Biochemist: Which surface of the target does this nanobody cover? The target is an amino acid-binding protein from Eubacteriales, possibly just one domain of it.

Target: MIAQISIFAENRKGAMRKLTDVLGNAGIDIIALVTNDSAEFGIVRMIVSDPALAEKRLAQSGYMVHKDLVMAVDLEDRPGGLNRLLASIDESNTNIDYLYISYDRALSVPIAVIHSGDLEELEQCLKNQGYHVRSTGNFI

Starting nanobody: QVQLQESGGGLVQPGGSLRLSCAASGTNLGLIFMGWYRQAPGKERELVASISDNGKTIYAESVEGRFTISRDNVKNTLYLQMNSLKPEDTAMYYCRDIFRSSWGQGTQVTVSS

This is the structural model for those sequences.
């Protein structure tokens, strides 16, 4: 399992640049990012090089920010890989809260990032089915 | 498991007031970030107001000055005081732990003349 940061952000011109400036000034790399927008506000979810420092610096800058655990799992590098992963998850006794796709450039591997209330159960289920589940420090 | 139950919706005249409640279990509202969201017919769900773990509040422009978010940590209950209601405030209202994905069933607010 790996750390993710989630930031409550305004959906207006320059908002993303201001947020990324905070991280850039702290020397923090953004590894993966997804946003779920609404008309005025959204949630920005990130995988970053230093989640603890990122959370601290964003909070000091006045952002509502939260650090949480997510699962990062390698996808098959062929058509239908996500659907087969979802079918495997359906065999578990867990629900997914949300999922997004990232990519490991060094290994040329697509990655599913998954949040669930039952990450330990889900991780065990997927490992038993032969999926490679990433740990902290293995995700670039 | 977090469980959220909204109440206090209803039919109200323009200019009227309502107070929505959100009872929470499985979490401590004083330690998390909470929000009220609404969804009008045919529109996407939008944030109305949020409150941080240390009490900082943020409001959508459309409701600022009219709505007040608050919580009672003893009762573990989130509130939305809605004043000067307008027909455009008609929507299903939901409370949410902002950074989590679970939602309650919502409470309907209808503002009509």
């Amino acid at each position: 399992m790996i750390a993710q940061i989630s930031i409550f952000a305004e959906n207006r011109k320059g908002a993303m640049r201001k947020l990324t400036d905070v991280l850039g000034n702290a020397g923090i790399d953004i590894i993966a990012l997804v946003t779920n927008d609404s008309a005025e506000f959204g949630i920005v979810r990130m995988i970053v090089s230093d989640p603890a420092l990122a959370e601290k610096r964003l909070a000091q800058s006045g952002y509502m920010v939260h650090k949480d655990l997510v699962m990062a799992v390698d996808l098959e590098d062929r058509p239908g890989g996500l659907n087969r992963l979802l079918a495997s998850i359906d065999e578990s006794n867990t629900n997914i809260d949300y999922l997004y796709i990232s990519y490991d450039r060094a290994l040329s591997v697509p990655i599913a990032v998954i949040h669930s209330g039952d990450l330990e159960e889900l991780e065990q289920c997927l490992k038993n089915q032969g999926y490679h589940v990433r740990s902290t420090g293995n995700f670039i | 498991q977090v469980q959220l139950q909204e109440s206090g919706g209803g039919l109200v005249q323009p200019g009227g007031s309502l107070r929505l409640s959100c009872a929470a279990s499985g979490t401590n509202l004083g330690l998390i970030f909470m929000g009220w969201y609404r969804q009008a017919p045919g529109k996407e769900r939008e944030l109305v107001a949020s409150i941080s773990d240390n009490g900082k509040t943020i409001y959508a422009e459309s409701v600022e000055g009219r709505f007040t978010i608050s919580r009672d940590n003893v009762k573990n209950t989130l509130y939305l005081q809605m004043n000067s209601l307008k027909p455009e405030d008609t929507a299903m209202y939901y409370c949410r732990d902002i950074f989590r994905s679970s939602w309650g069933q919502g409470t309907q607010v209808t503002v009509s003349s």

Structural biologist: Mostly β-strands and their adjoining loops. The target's F8, F41, I43 and M64 form a hydrophobic patch, with the charged R45 and D97 nearby. Numbering is sequential along each chain, with no antibody scheme. All structures and outcomes here come from computer prediction, and none from an assay.

Biochemist: What does S50→R do in the nanobody's CDR2?

Structural biologist: It ranks worse than the starting design. S50 rests against the target's M64, whereas the variant has no reliable docking arrangement. A long, charged side chain probably suits this hydrophobic spot poorly.

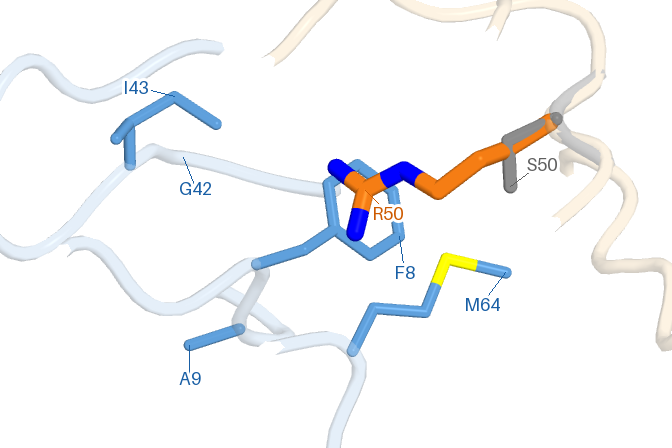
S50→R overlaid on the earlier pose near F8, I43 and M64, with the old side chain gray, the new one orange and target residues blue. These views use one predicted model apiece and draw its polar contacts as dashes; the description keeps to bonds found in a majority of the models.

Biochemist: And S50→V + S101→E, which also alters CDR3?

Structural biologist: The predicted effect is positive, making this the best design so far. V50 touches the target's F8 as well as M64. S101 hydrogen-bonds to the target's D97, while the longer E101 instead forms a salt bridge with R45, hydrogen-bonds to N36 and lies against Y98. The nanobody's R96 also stops crowding the like-charged R45. Either substitution could be responsible, and both carry forward.

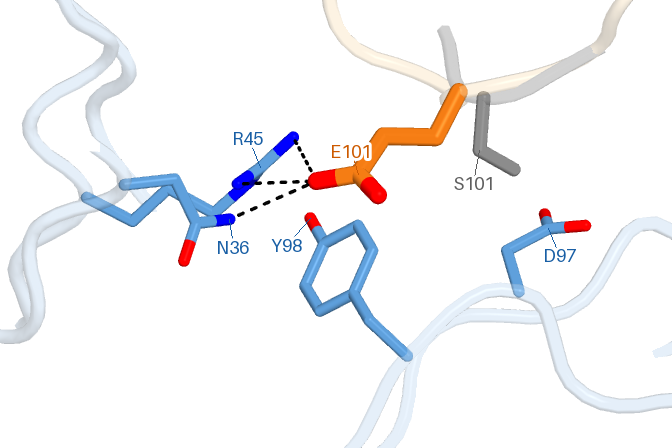
S101→E beside the target's N36, R45, D97 and Y98.

Biochemist: What about V50→S + E101→D?

Structural biologist: That ranks far worse, with no dependable pose. Serine gives up valine's hydrophobic surface, and aspartate may be too short to reach R45 and N36. Their separate costs are unknown.

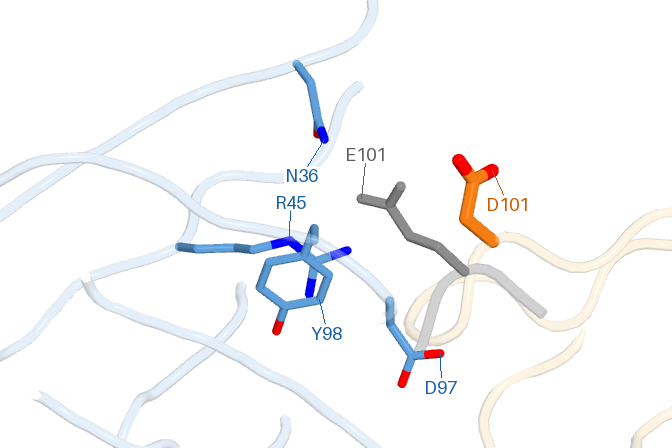
E101→D with the target's N36, R45, D97 and Y98.

Biochemist: How does F33→W in CDR1 fare?

Structural biologist: Worse than the best design so far. F33 contacts the target's M64 and H66; tryptophan keeps M64 but trades H66 for V65. The nanobody's F99 also loses I7 and F8, suggesting that the bigger ring disturbs CDR3's fit.

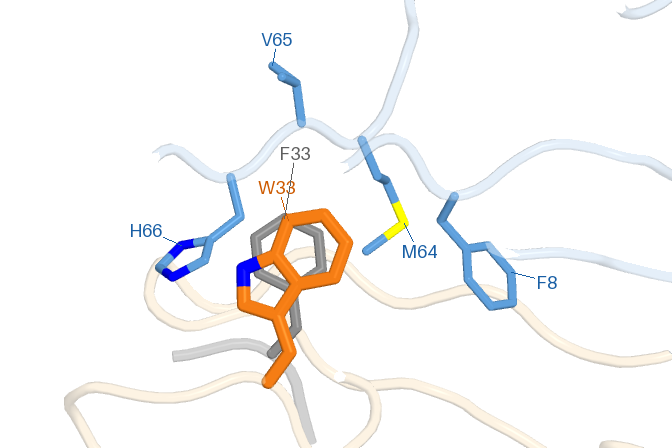
F33→W near the target's F8, M64, V65 and H66.

Biochemist: And F33→V + S52→L?

Structural biologist: The predicted effect is strongly negative, and the nanobody's placement becomes uncertain. Valine may fall short of the surface F33 covers, or leucine may crowd CDR2, where S52 only grazes M64.

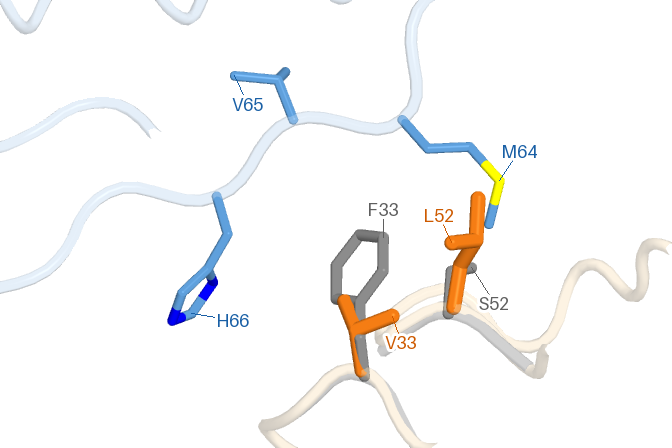
F33→V + S52→L overlaid on the earlier pose near the target's M64, V65 and H66.

Biochemist: What happens with I98→F + E101→I in CDR3?

Structural biologist: This variant ranks far worse and has no convincing pose. I98 sits against the target's I43, where a ring may not fit, and isoleucine at 101 cannot make glutamate's salt bridge or hydrogen bond. Either could contribute.

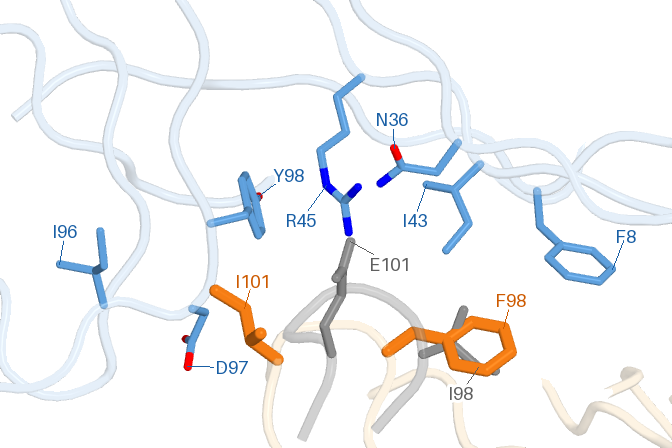
I98→F + E101→I overlaid on the earlier pose near the target's F8, N36, I43, R45 and Y98.

Biochemist: How about S52→T + F99→Y?

Structural biologist: A large negative effect is predicted, with no trustworthy pose. F99 nestles among the target's S6, I7, F8, I43 and H66, and its backbone hydrogen-bonds to R45. Tyrosine might bury an unpaired hydroxyl there, but the branched threonine could also be the problem.

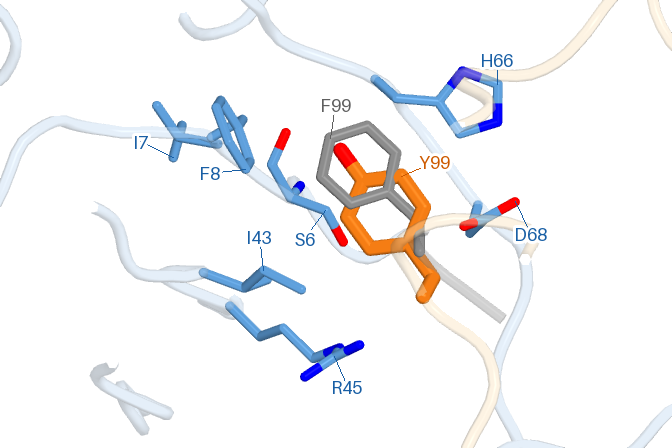
F99→Y overlaid on the earlier pose among the target's S6, I7, F8, I43, R45 and H66.

Biochemist: What does R100→N do in CDR3?

Structural biologist: The ranking is essentially unchanged, so R100 stays. Arginine forms a salt bridge with the target's D97 and leans on H115, whereas asparagine merely brushes them and D68. E101 also loses N36 and Y98. These contacts seem to count for little here.

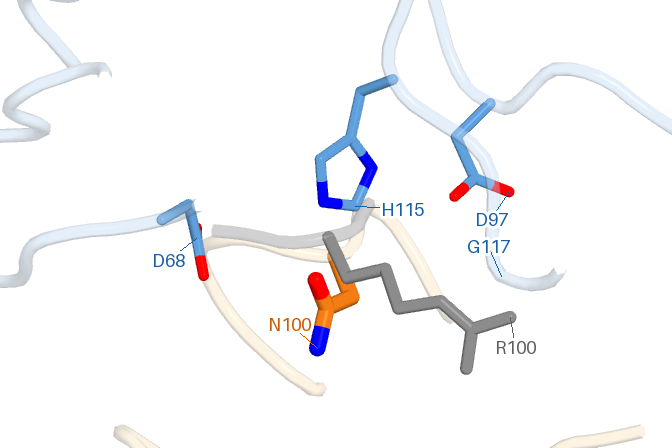
R100→N near the target's D68, D97, H115 and G117.

Biochemist: And S52→T + I58→L, both in CDR2?

Structural biologist: It ranks worse, and the pose is unreliable. I58 spans the target's F8, F41 and M64, and leucine's different branching may fit them less well. However, both variants containing S52→T rank worse, so threonine is also a suspect.

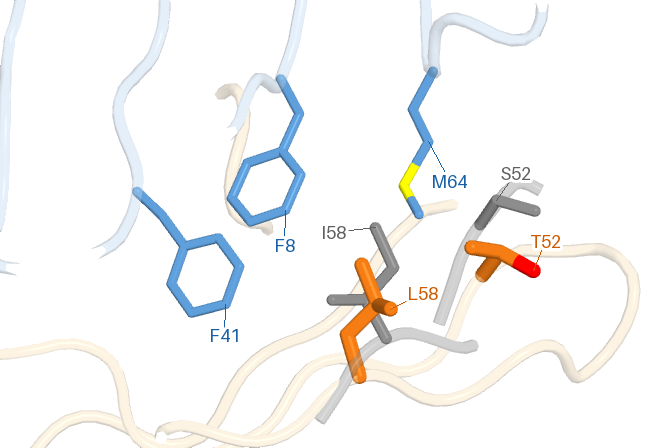
S52→T + I58→L with the target's F8, F41 and M64.

Biochemist: What about I98→D?

Structural biologist: The predicted effect is negative. Aspartate gives up I43, touches F8 and gains a backbone hydrogen bond to R45. Meanwhile the nanobody's framework L47 and its I58 lose F8, and R96 again approaches R45. A charge on the hydrophobic patch probably unsettles the surrounding fit.

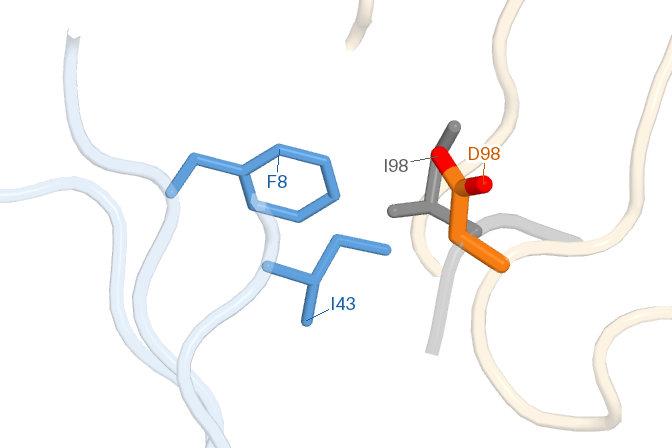
I98→D beside the target's F8 and I43.

Biochemist: How does I58→F + E101→N compare?

Structural biologist: It ranks about the same and is not kept. F58 retains F8 and F41 but loses M64. N101 drops glutamate's contacts and just skims D97, while the nanobody's D53 gains a hydrogen bond to H66. Gains may offset losses, but the R45 salt bridge appears dispensable in this combination.

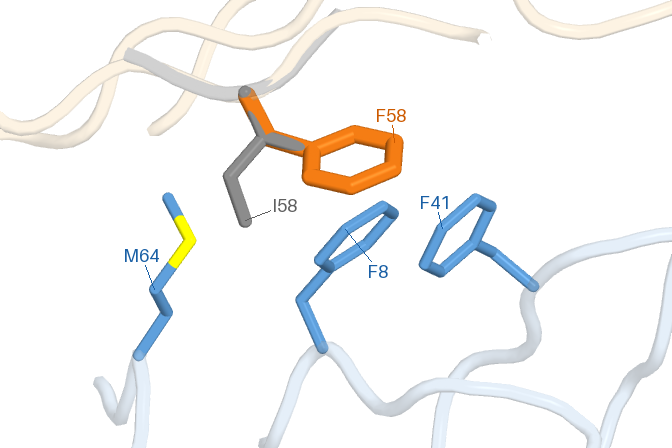
I58→F with the target's F8, F41 and M64.

Biochemist: And V50→E?

Structural biologist: Far worse in the ranking, with no credible pose. It puts a carboxylate where valine meets F8 and M64. Together with the arginine result, this suggests that neither charge suits the site.

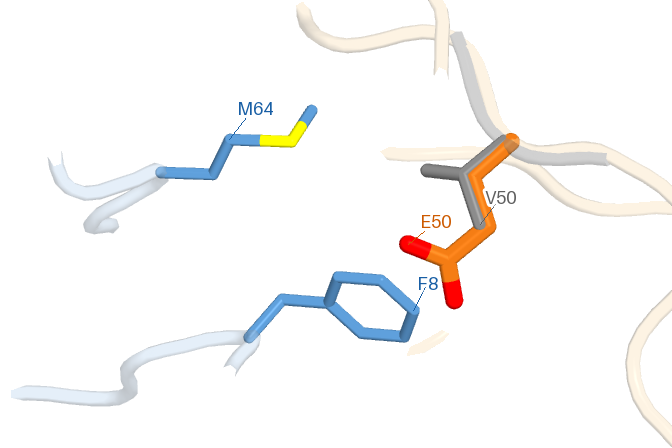
V50→E overlaid on the earlier pose beside the target's F8 and M64.

Biochemist: What does F33→M + V50→P give?

Structural biologist: A negative predicted effect and an uncertain placement. Proline may distort the strand that presents position 50 to F8 and M64, while flexible methionine replaces the ring against M64 and H66. The pair cannot tell us which matters.

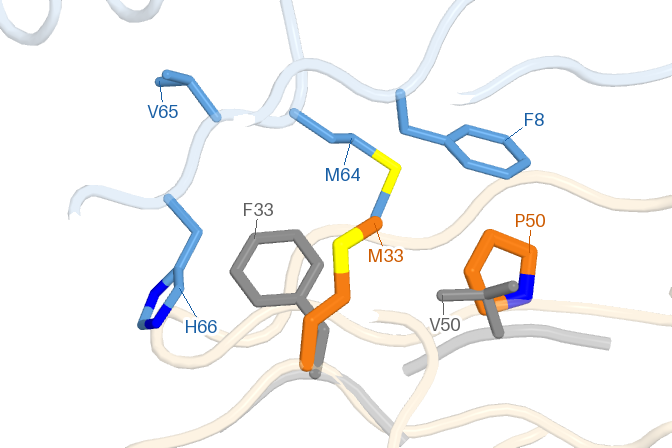
F33→M + V50→P near the target's F8, M64, V65 and H66.

Biochemist: How about F33→L?

Structural biologist: It ranks far better and becomes the best design so far. L33 contacts the target's F8 in place of M64 and H66. In CDR3, F99 regains V65 and R100 settles against D97. Leucine may leave CDR3 more room than an aromatic ring does. Hydrophobicity alone is an unlikely explanation, given tryptophan's result and the paired valine and methionine variants.

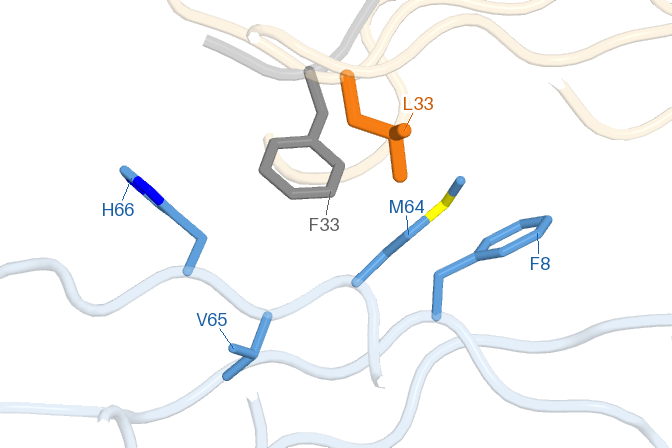
F33→L with the target's F8, M64, V65 and H66.

Biochemist: And L29→I + F99→W?

Structural biologist: The predicted effect is positive, and both carry forward. W99 trades I43 for M64 while keeping S6, I7, F8, V65, H66 and the backbone bond to R45. L33 now reaches M64 too. Position 29 in CDR1 makes no consistent target contact with either side chain, so the larger ring is the likelier cause, though it is not isolated.

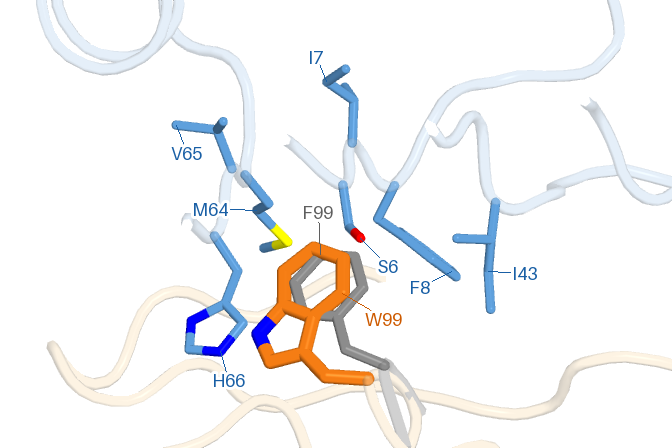
F99→W among the target's S6, I7, F8, I43, M64, V65 and H66.

Biochemist: Which design is best overall?

Structural biologist: That last one, carrying L29→I + F33→L + S50→V + F99→W + S101→E. It ranks far better than the start, although confidence in its predicted interface is only moderate.

Final nanobody: QVQLQESGGGLVQPGGSLRLSCAASGTNIGLILMGWYRQAPGKERELVAVISDNGKTIYAESVEGRFTISRDNVKNTLYLQMNSLKPEDTAMYYCRDIWRESWGQGTQVTVSS

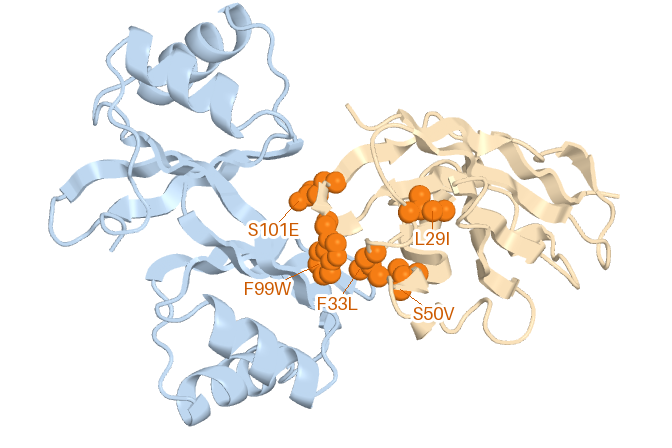
The final complex, with the target pale blue, the nanobody pale orange and side chains that differ from the start as orange spheres.

Biochemist: So what does this target want from a binder?

Structural biologist: The predictions favor closely fitted hydrophobic cover over its F8, F41, I43 and M64. On the nanobody, that means leucine at 33, a small nonpolar residue such as valine at 50, and L47, I58 and I98 around them. Position 99 suits a large aromatic that spans S6 to F8 and M64 to H66, with its backbone bonded to R45.

At the rim, E101 complements the target's R45 and N36, and R100 complements D97, though either can be lost in some variants without a predicted penalty. The predictions argue against charge at 50, aspartate at 98 and tryptophan at 33. Enlarging S52, or using proline at 50, tyrosine at 99, phenylalanine at 98, or aspartate or isoleucine at 101, also looks risky, but that evidence comes only from paired substitutions.